The starting design was a nanobody (VHH) modelled against an aldehyde-activating protein from Mesorhizobium, with its CDR2 and CDR3 laid across the target's strands and loops.

Target sequence, possibly one domain of the protein: MITRRAECSCGQLSAVCSGEIVRISVCHCLDCKRRTGSAFSCNVRFKEGDVSIQGRAADFTRIGEQGGRVSYSFCPDCGTTVHYRIDTQPGVIAIPVGAFADPSFPPPFQSFYHDSRRCEWVEISAEPLAKIG

Starting binder: QWQLVESGGGLVQAGGSLRLSCTASGFDTSLLDQAWYRQTAGNEREWVAFIFLGDFTVYAKSVKGRFTISRDNAKNTVYLQMNSLKPEDTAVYYCATDVYDRDEDRFYWYWGQGTPVTVSS

Modelled complex:
Amino acid sequence: MITRRAECSCGQLSAVCSGEIVRISVCHCLDCKRRTGSAFSCNVRFKEGDVSIQGRAADFTRIGEQGGRVSYSFCPDCGTTVHYRIDTQPGVIAIPVGAFADPSFPPPFQSFYHDSRRCEWVEISAEPLAKIG
Amino acid sequence: QWQLVESGGGLVQAGGSLRLSCTASGFDTSLLDQAWYRQTAGNEREWVAFIFLGDFTVYAKSVKGRFTISRDNAKNTVYLQMNSLKPEDTAVYYCATDVYDRDEDRFYWYWGQGTPVTVSS
């Protein structure tokens, strides 16, 4: 069993993940760019029961493109988002891959809005990679 | 035109089994998430089972160990095998899938019309 630890920049908000990776995906949508301050977001999903959260979090909730509520949990001290949930994907929790700070983290399986919204200078070299959008 | 067509519902005795099918047409579901939900009168739809890319599955607590979601990508069909049925499982069952609309450059969570299941004592 592999155990992985994600944490905010200051370390007080953390998620310990002790299960199978459900999926890893990249999203190039404009909201993901604004929210992360990056050219794209990269997130991993685990079953909720495989994730243990510690520390204090503030929440930001929005309505996603599919009409479901997306709830982001971030450290109020340093601003790092450590986990989030989407109402249309119950039973799983998403964690930004960057919060693991692990250059050996497994690569993504999916890239959303890959052709329509990806910055042209970004290449995702993972194989295989399902390119959608 | 996109369609999701559920089938396999009906009347069954408690302890029995049913297999629901949901066939998609007009789009390919093999790279996207698919789910079964159910709804009783006067209540919100509740999720039952999800199947993710790579055939990873999650189940609601009330059905875990009794229900199995699976899919056949060659037939563009997702299934819900329901075993050890209880009267509490009586509901209209809906399949749902993530769909990419190329013309709008946008994802939708798309619903079937539903198939009723009645479990009698």

Residues are numbered sequentially along each chain, not by an antibody scheme. In the binder's CDR2, Phe50, Phe52, Leu53, Phe56 and Val58 formed a hydrophobic face against target Val22, Lys47, Gln110 and the stretch from Thr88 to Val92, a stretch also touched by framework Trp47. In CDR3, Tyr100 and Phe107 covered the patch around target Phe112, Tyr113 and Ile132, while binder Asp98 and Trp109 met target Gln66. Salt bridges joined binder Asp33 to target Arg23 and binder Asp105 to target Arg117. All structures and binding effects described here were computed, not measured.

Due to Gly54Arg, the predicted interaction was reinforced. The glycine, in CDR2, had made no lasting contact, whereas the arginine lay against target Phe109. Arginine's long chain and flat, charged tip both suit an aromatic ring, which may account for the gain. The mutation was carried forward.

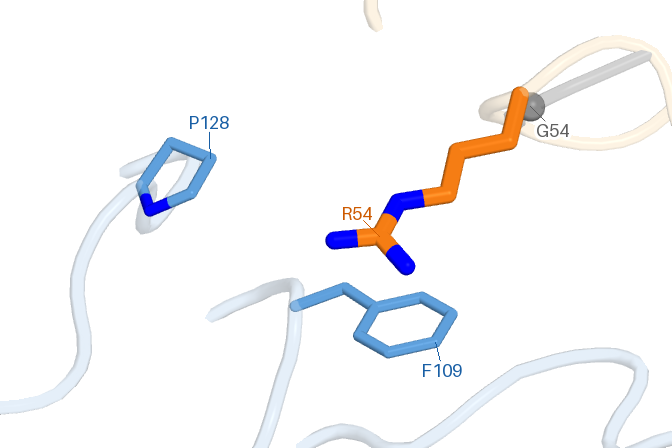
Gly54Arg near target Phe109 and Pro128, with the old side chain in gray, the new one in orange and target residues in blue. Dashes in these pictures mark polar contacts in a single prediction; the text goes by what most predictions agree on, which may be fewer bonds.

With Phe52Tyr, the modelled association seemed to hold. The CDR2 ring still rested on target Val22 and Val92, and now also touched Gln89 and hydrogen-bonded to the backbone of Pro90. Binder Phe50, however, lost its own contact with Gln89, and the new bond may only have repaid the cost of taking a hydroxyl out of water. Phe52 was retained.

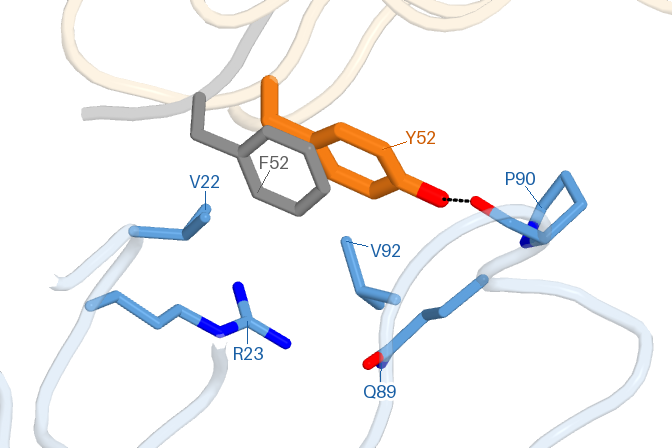
Phe52Tyr among target Val22, Gln89, Pro90 and Val92.

Predicted affinity after Phe107Trp was reduced. In CDR3, the tryptophan kept the phenylalanine's contacts with target Phe112, Tyr113 and Ile132 but not with Gln66, and binder Arg106 lost a hydrogen bond to the backbone of target Glu65. The larger ring probably fitted only by disturbing its surroundings, and it was not adopted.

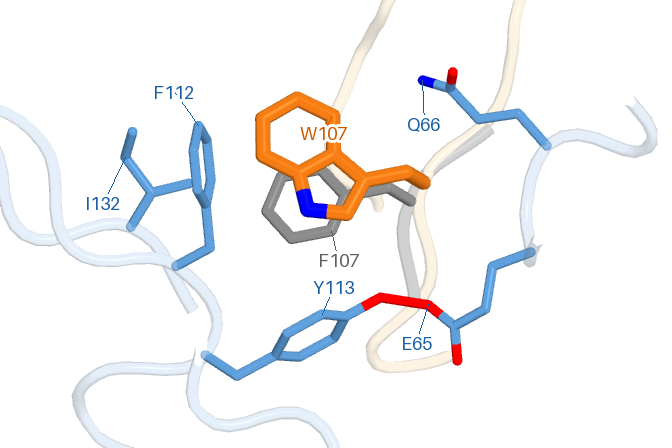
Phe107Trp with target Glu65, Gln66, Phe112, Tyr113 and Ile132.

Val58Ala left the nanobody a weaker binder by prediction. The valine in CDR2 had leaned on target Lys47, whose side chain is largely hydrocarbon, and alanine appeared too short to reach it. A new hydrogen bond from the backbone of binder Leu31 to target Gln110 did not compensate, so valine stayed.

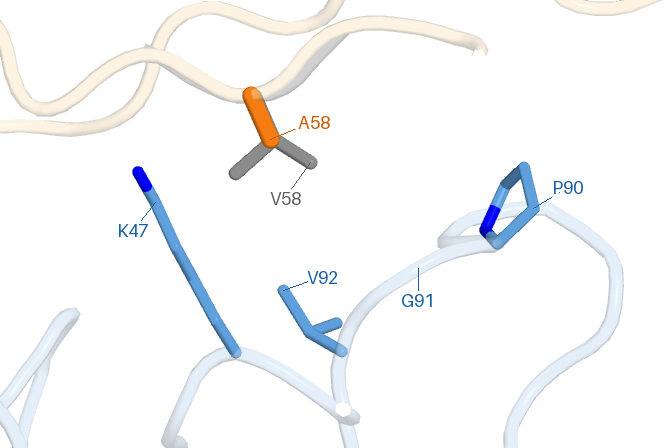
Val58Ala beside target Lys47, Pro90, Gly91 and Val92.

Per the model, binding after Phe52Asp + Arg54Leu moved downward from the best design so far. The binder adopted a different pose. Its residue 52 exchanged target Val22 and Val92 for a salt bridge with Arg23, and its residue 54 moved from target Phe109 to Gln89. A charge may have been a poor substitute for a ring on this nonpolar patch, but neither mutation could be blamed separately. Both were discarded.

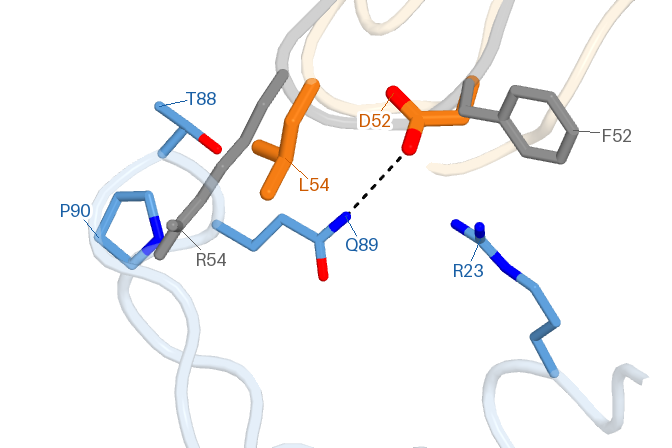
Phe52Asp + Arg54Leu, with the old binder laid onto the new pose, near target Arg23, Thr88, Gln89 and Pro90.

Calculations indicated that Asp98Leu was neutral toward complex formation. This CDR3 position traded a hydrogen bond to target Gln66 for packing against the same residue. Binder Trp109 gained contact with target Thr88, while binder Arg106 lost its bond to target Glu65. The exchanges apparently balanced, and Asp98 remained.

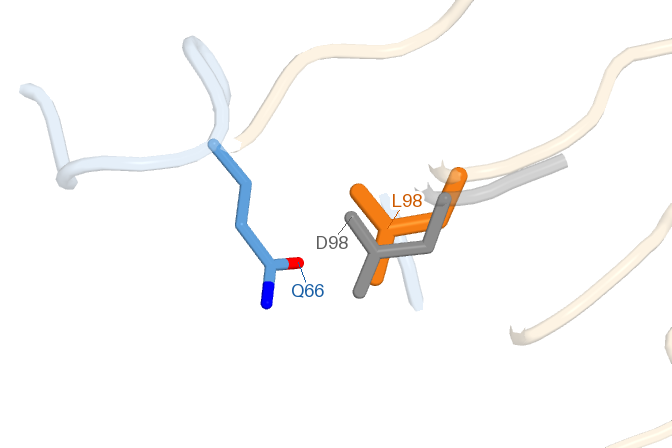
Asp98Leu next to target Gln66.

Under Arg106Lys, the predicted interaction was undisturbed. The CDR3 arginine had hydrogen-bonded to the backbone of target Glu65, whereas lysine only grazed Glu65 and Tyr113. Either that bond was worth little, or a new one from the backbone of binder Leu31 to target Gln110 offset it. The variant was not taken further.

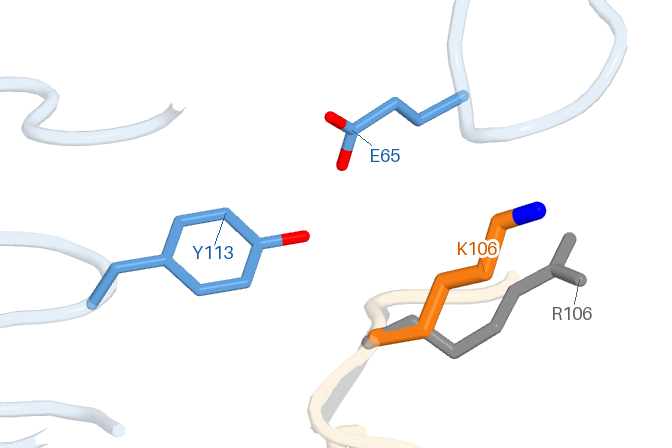
Arg106Lys with target Glu65 and Tyr113.

With Phe52Tyr + Phe56Ile, the modelled association seemed to improve. Binder Tyr52 again bonded to the backbone of target Pro90. Binder Ile56 kept the former ring's contacts with target Glu20 and Val22 but released Lys47, which now hydrogen-bonded to the backbone of binder Thr57. Binder Leu53 also gained target Phe109, and binder Trp109 gained target Gln66, although binder Phe50 lost target Gln89.

Since Phe52Tyr alone had been neutral, the gain pointed to Ile56, by itself or together with the tyrosine. Its smaller side chain may have let the lysine approach the CDR2 backbone. Both mutations joined Arg54 in the best design so far.

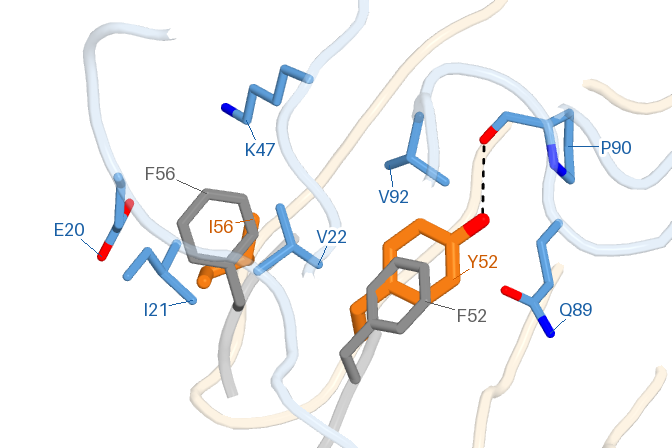
Phe52Tyr + Phe56Ile among target Glu20, Val22, Lys47, Pro90 and Val92.

Computed affinity after Phe50His was essentially unchanged. The CDR2 phenylalanine had rested on target Thr88 and Pro90; histidine stayed on Pro90 and hydrogen-bonded to the Thr88 backbone. Meanwhile, binder Tyr52 lost its hydrogen bond and binder Leu53 left target Phe109. A polar ring thus seemed tolerable but brought no net benefit, and Phe50 was kept.

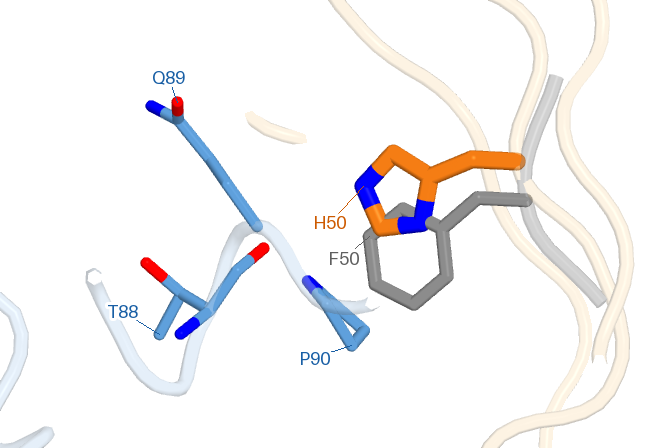
Phe50His beside target Thr88, Gln89 and Pro90.

Leu53Phe + Tyr108His left the design an equally good binder in the model. In CDR2, Phe53 added target Gln110 to the leucine's contact with Phe109, and binder Tyr52 reached target Gln89. In CDR3, residue 108 only brushed target Gln66 in either form. The added contacts yielded no evident advantage, and the pair was set aside.

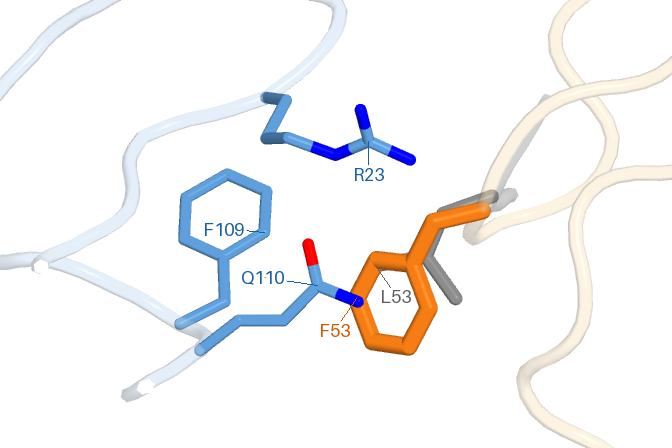
Leu53Phe with target Arg23, Phe109 and Gln110.

Modelled binding after Ile56Met fell below that of the best design so far. Both side chains lay against target Glu20 and Val22, so the contacts did not explain the result. One possibility is that flexible methionine paid more to be held still than the branched isoleucine, which stayed.

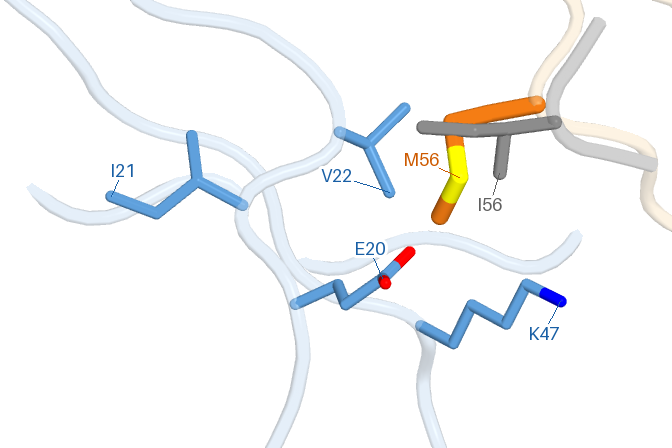
Ile56Met near target Glu20, Ile21, Val22 and Lys47.

According to the calculations, Glu104Ser neither favored nor disfavored complex formation. This CDR3 position had no persistent contact with the target before or after, which probably explains why its charge could be removed without cost. The glutamate was left in place.

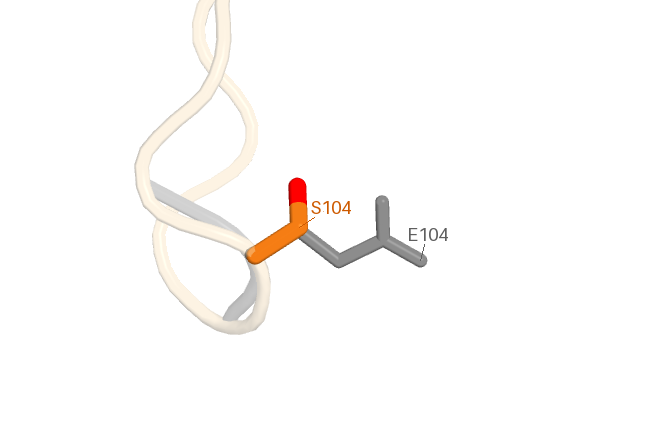
Glu104Ser, with no target residue close enough to be drawn.

Due to Val58Ser, the predicted interaction was undermined. In the best design so far, the valine packed against target Lys47 and Gly91, whereas serine scarcely reached Gly91. Binder Phe50 regained target Gln89, but the variant was still dropped. Together with the alanine result, this suggested that position 58 needed nonpolar bulk to fill the space between the two proteins.

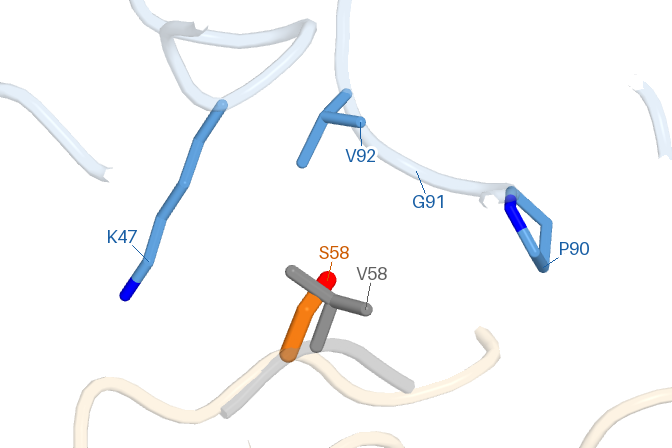
Val58Ser beside target Lys47, Pro90, Gly91 and Val92.

With Arg106Gln, the computed association appeared to hold. The arginine's hydrogen bond to the backbone of target Glu65 gave way to one between glutamine and target Tyr113. As lysine had also been tolerated, the position seemed to accept long polar side chains with or without a charge. Arg106 was retained.

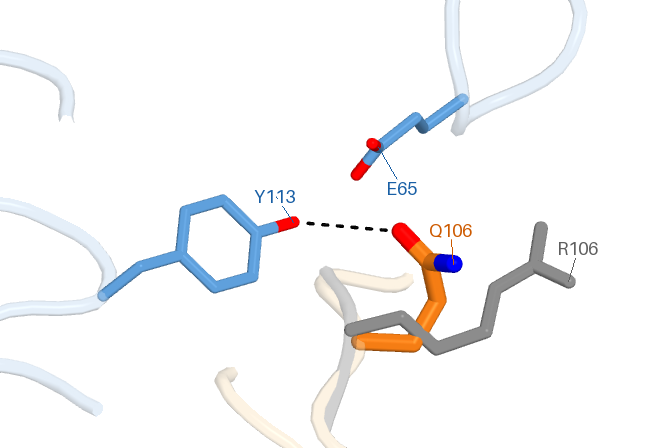
Arg106Gln with target Glu65 and Tyr113.

Expected affinity after Phe50Thr + Tyr100Gln was reduced. In CDR2, threonine lost the ring's hold on target Thr88 and Pro90. In CDR3, where tyrosine had covered target Ile132 and Gly133, glutamine only skimmed Gln110, Phe112 and Ile132. The pose shifted, bringing binder Arg102 to target Tyr113 and binder Glu104 to target Ser25 and Cys27, while binder Leu53, Val58 and Asp98 lost their respective links to target Phe109, Gly91 and Gln66. One or both rings probably helped seat the binder, but their roles could not be separated. Neither mutation was kept.

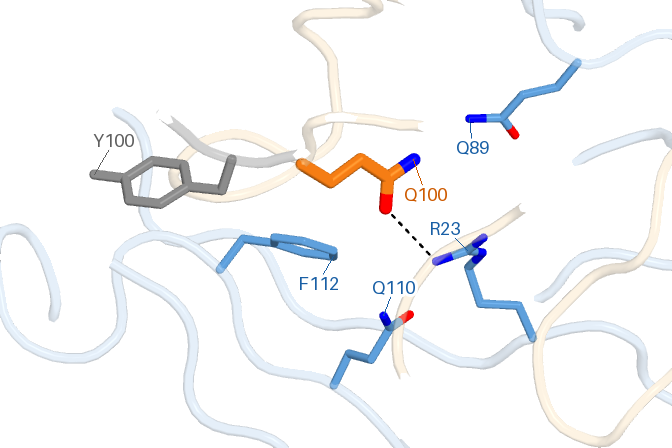
Tyr100Gln, with the old binder laid onto the new pose, near target Arg23, Gln89, Gln110 and Phe112.

Leu53Val made the nanobody a stronger binder by prediction. Leucine had touched only target Phe109, whereas valine also met Arg23 and Gln110, and binder Tyr52 gained target Gln89. A shorter side chain reaching more of the target suggested that CDR2 had settled more snugly. Phenylalanine had made similar contacts, apart from Arg23, in a variant with no gain, so compact shape may have mattered more than size. Val53 was carried forward.

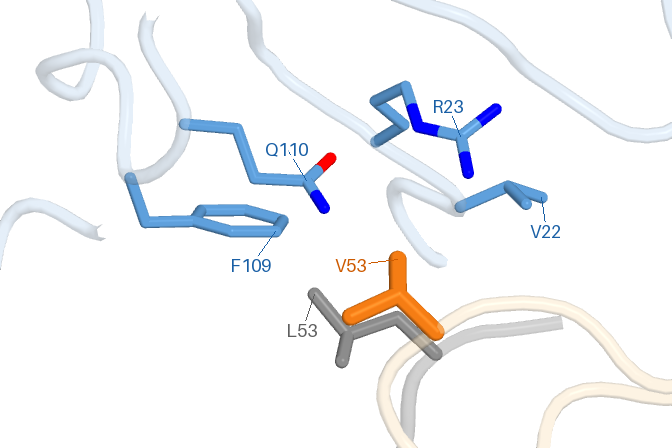
Leu53Val among target Val22, Arg23, Phe109 and Gln110.

Per the model, binding after Ile56Tyr + Tyr108Gln moved downward. Binder Tyr56 stayed on target Val22 but exchanged Glu20 for Lys47, and the bond from the binder's Thr57 backbone to that lysine disappeared. Binder residue 108 remained at the fringe of target Gln66. The contacts made the ring at position 56 the likelier cause, in keeping with the earlier phenylalanine, although no variant isolated it. The pair was rejected.

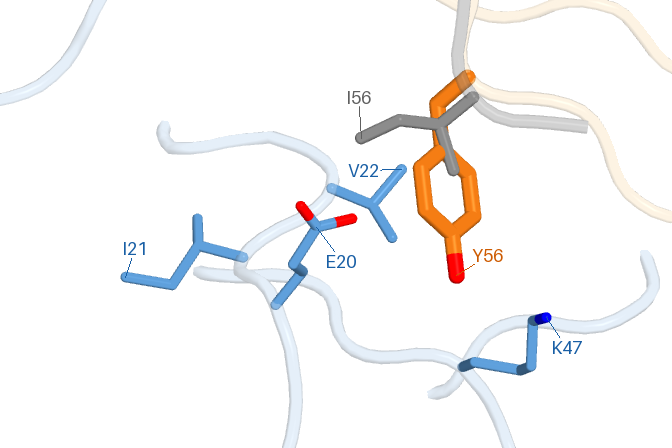
Ile56Tyr near target Glu20, Ile21, Val22 and Lys47.

Calculations indicated that Arg54Ile strongly disfavored complex formation. Isoleucine kept the contact with target Phe109 and added Val22, but binder Tyr52 lost target Gln89 and binder Val53 lost target Arg23. Merely touching Phe109 was apparently insufficient. Arginine may have offered a cation–π attraction that isoleucine could not, or branching near the backbone may have displaced the neighboring residues. Arg54 stayed.

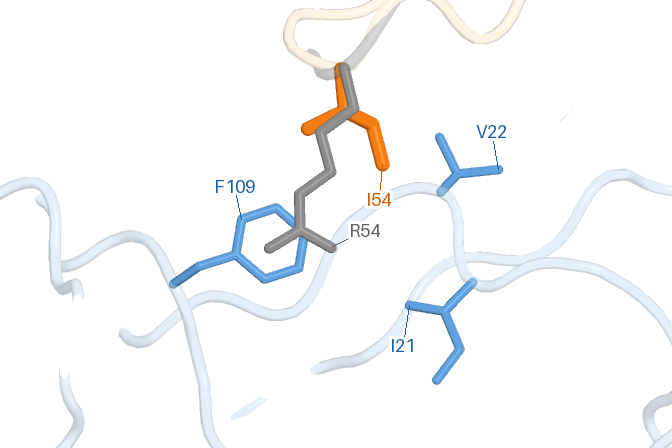
Arg54Ile with target Ile21, Val22 and Phe109.

The best design overall carried Phe52Tyr + Leu53Val + Gly54Arg + Phe56Ile, all in CDR2. It was predicted to bind far better than the starting design, and its interface was modelled with confidence.

Final binder: QWQLVESGGGLVQAGGSLRLSCTASGFDTSLLDQAWYRQTAGNEREWVAFIYVRDITVYAKSVKGRFTISRDNAKNTVYLQMNSLKPEDTAVYYCATDVYDRDEDRFYWYWGQGTPVTVSS

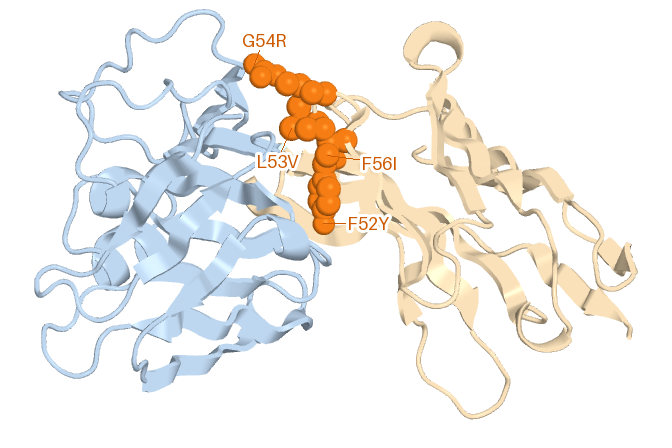
The whole final complex, with the target in pale blue, the binder in pale orange and the side chains that differ from the start as orange spheres.

For this target, the predictions favored a closely fitted CDR2. They preferred arginine at binder position 54 against target Phe109, with compact, branched hydrophobic residues nearby: Val53 at target Arg23, Phe109 and Gln110, Ile56 at target Glu20 and Val22, and Val58 at target Lys47 and Gly91. Rings at binder positions 50 and 52 suited the surface around target Pro90 and Val92, and could carry polar groups. In CDR3, Tyr100 and Phe107 covered the patch around target Tyr113 and Ile132. The salt bridges of binder Asp33 and Asp105 were present in the final design too, though never tested by mutation.

The predictions argued against shrinking binder residue 58, enlarging Phe107 to tryptophan, replacing Arg54 with an aliphatic residue, or placing methionine or, probably, a ring at 56. Variants that removed rings from 50, 52 or 100 also fared worse, though each carried two mutations. Binder positions 98, 104 and 106 tolerated the substitutions tried. An extra hydrogen bond or contact was no guarantee of better predicted binding, and had to be weighed against what the neighboring residues lost.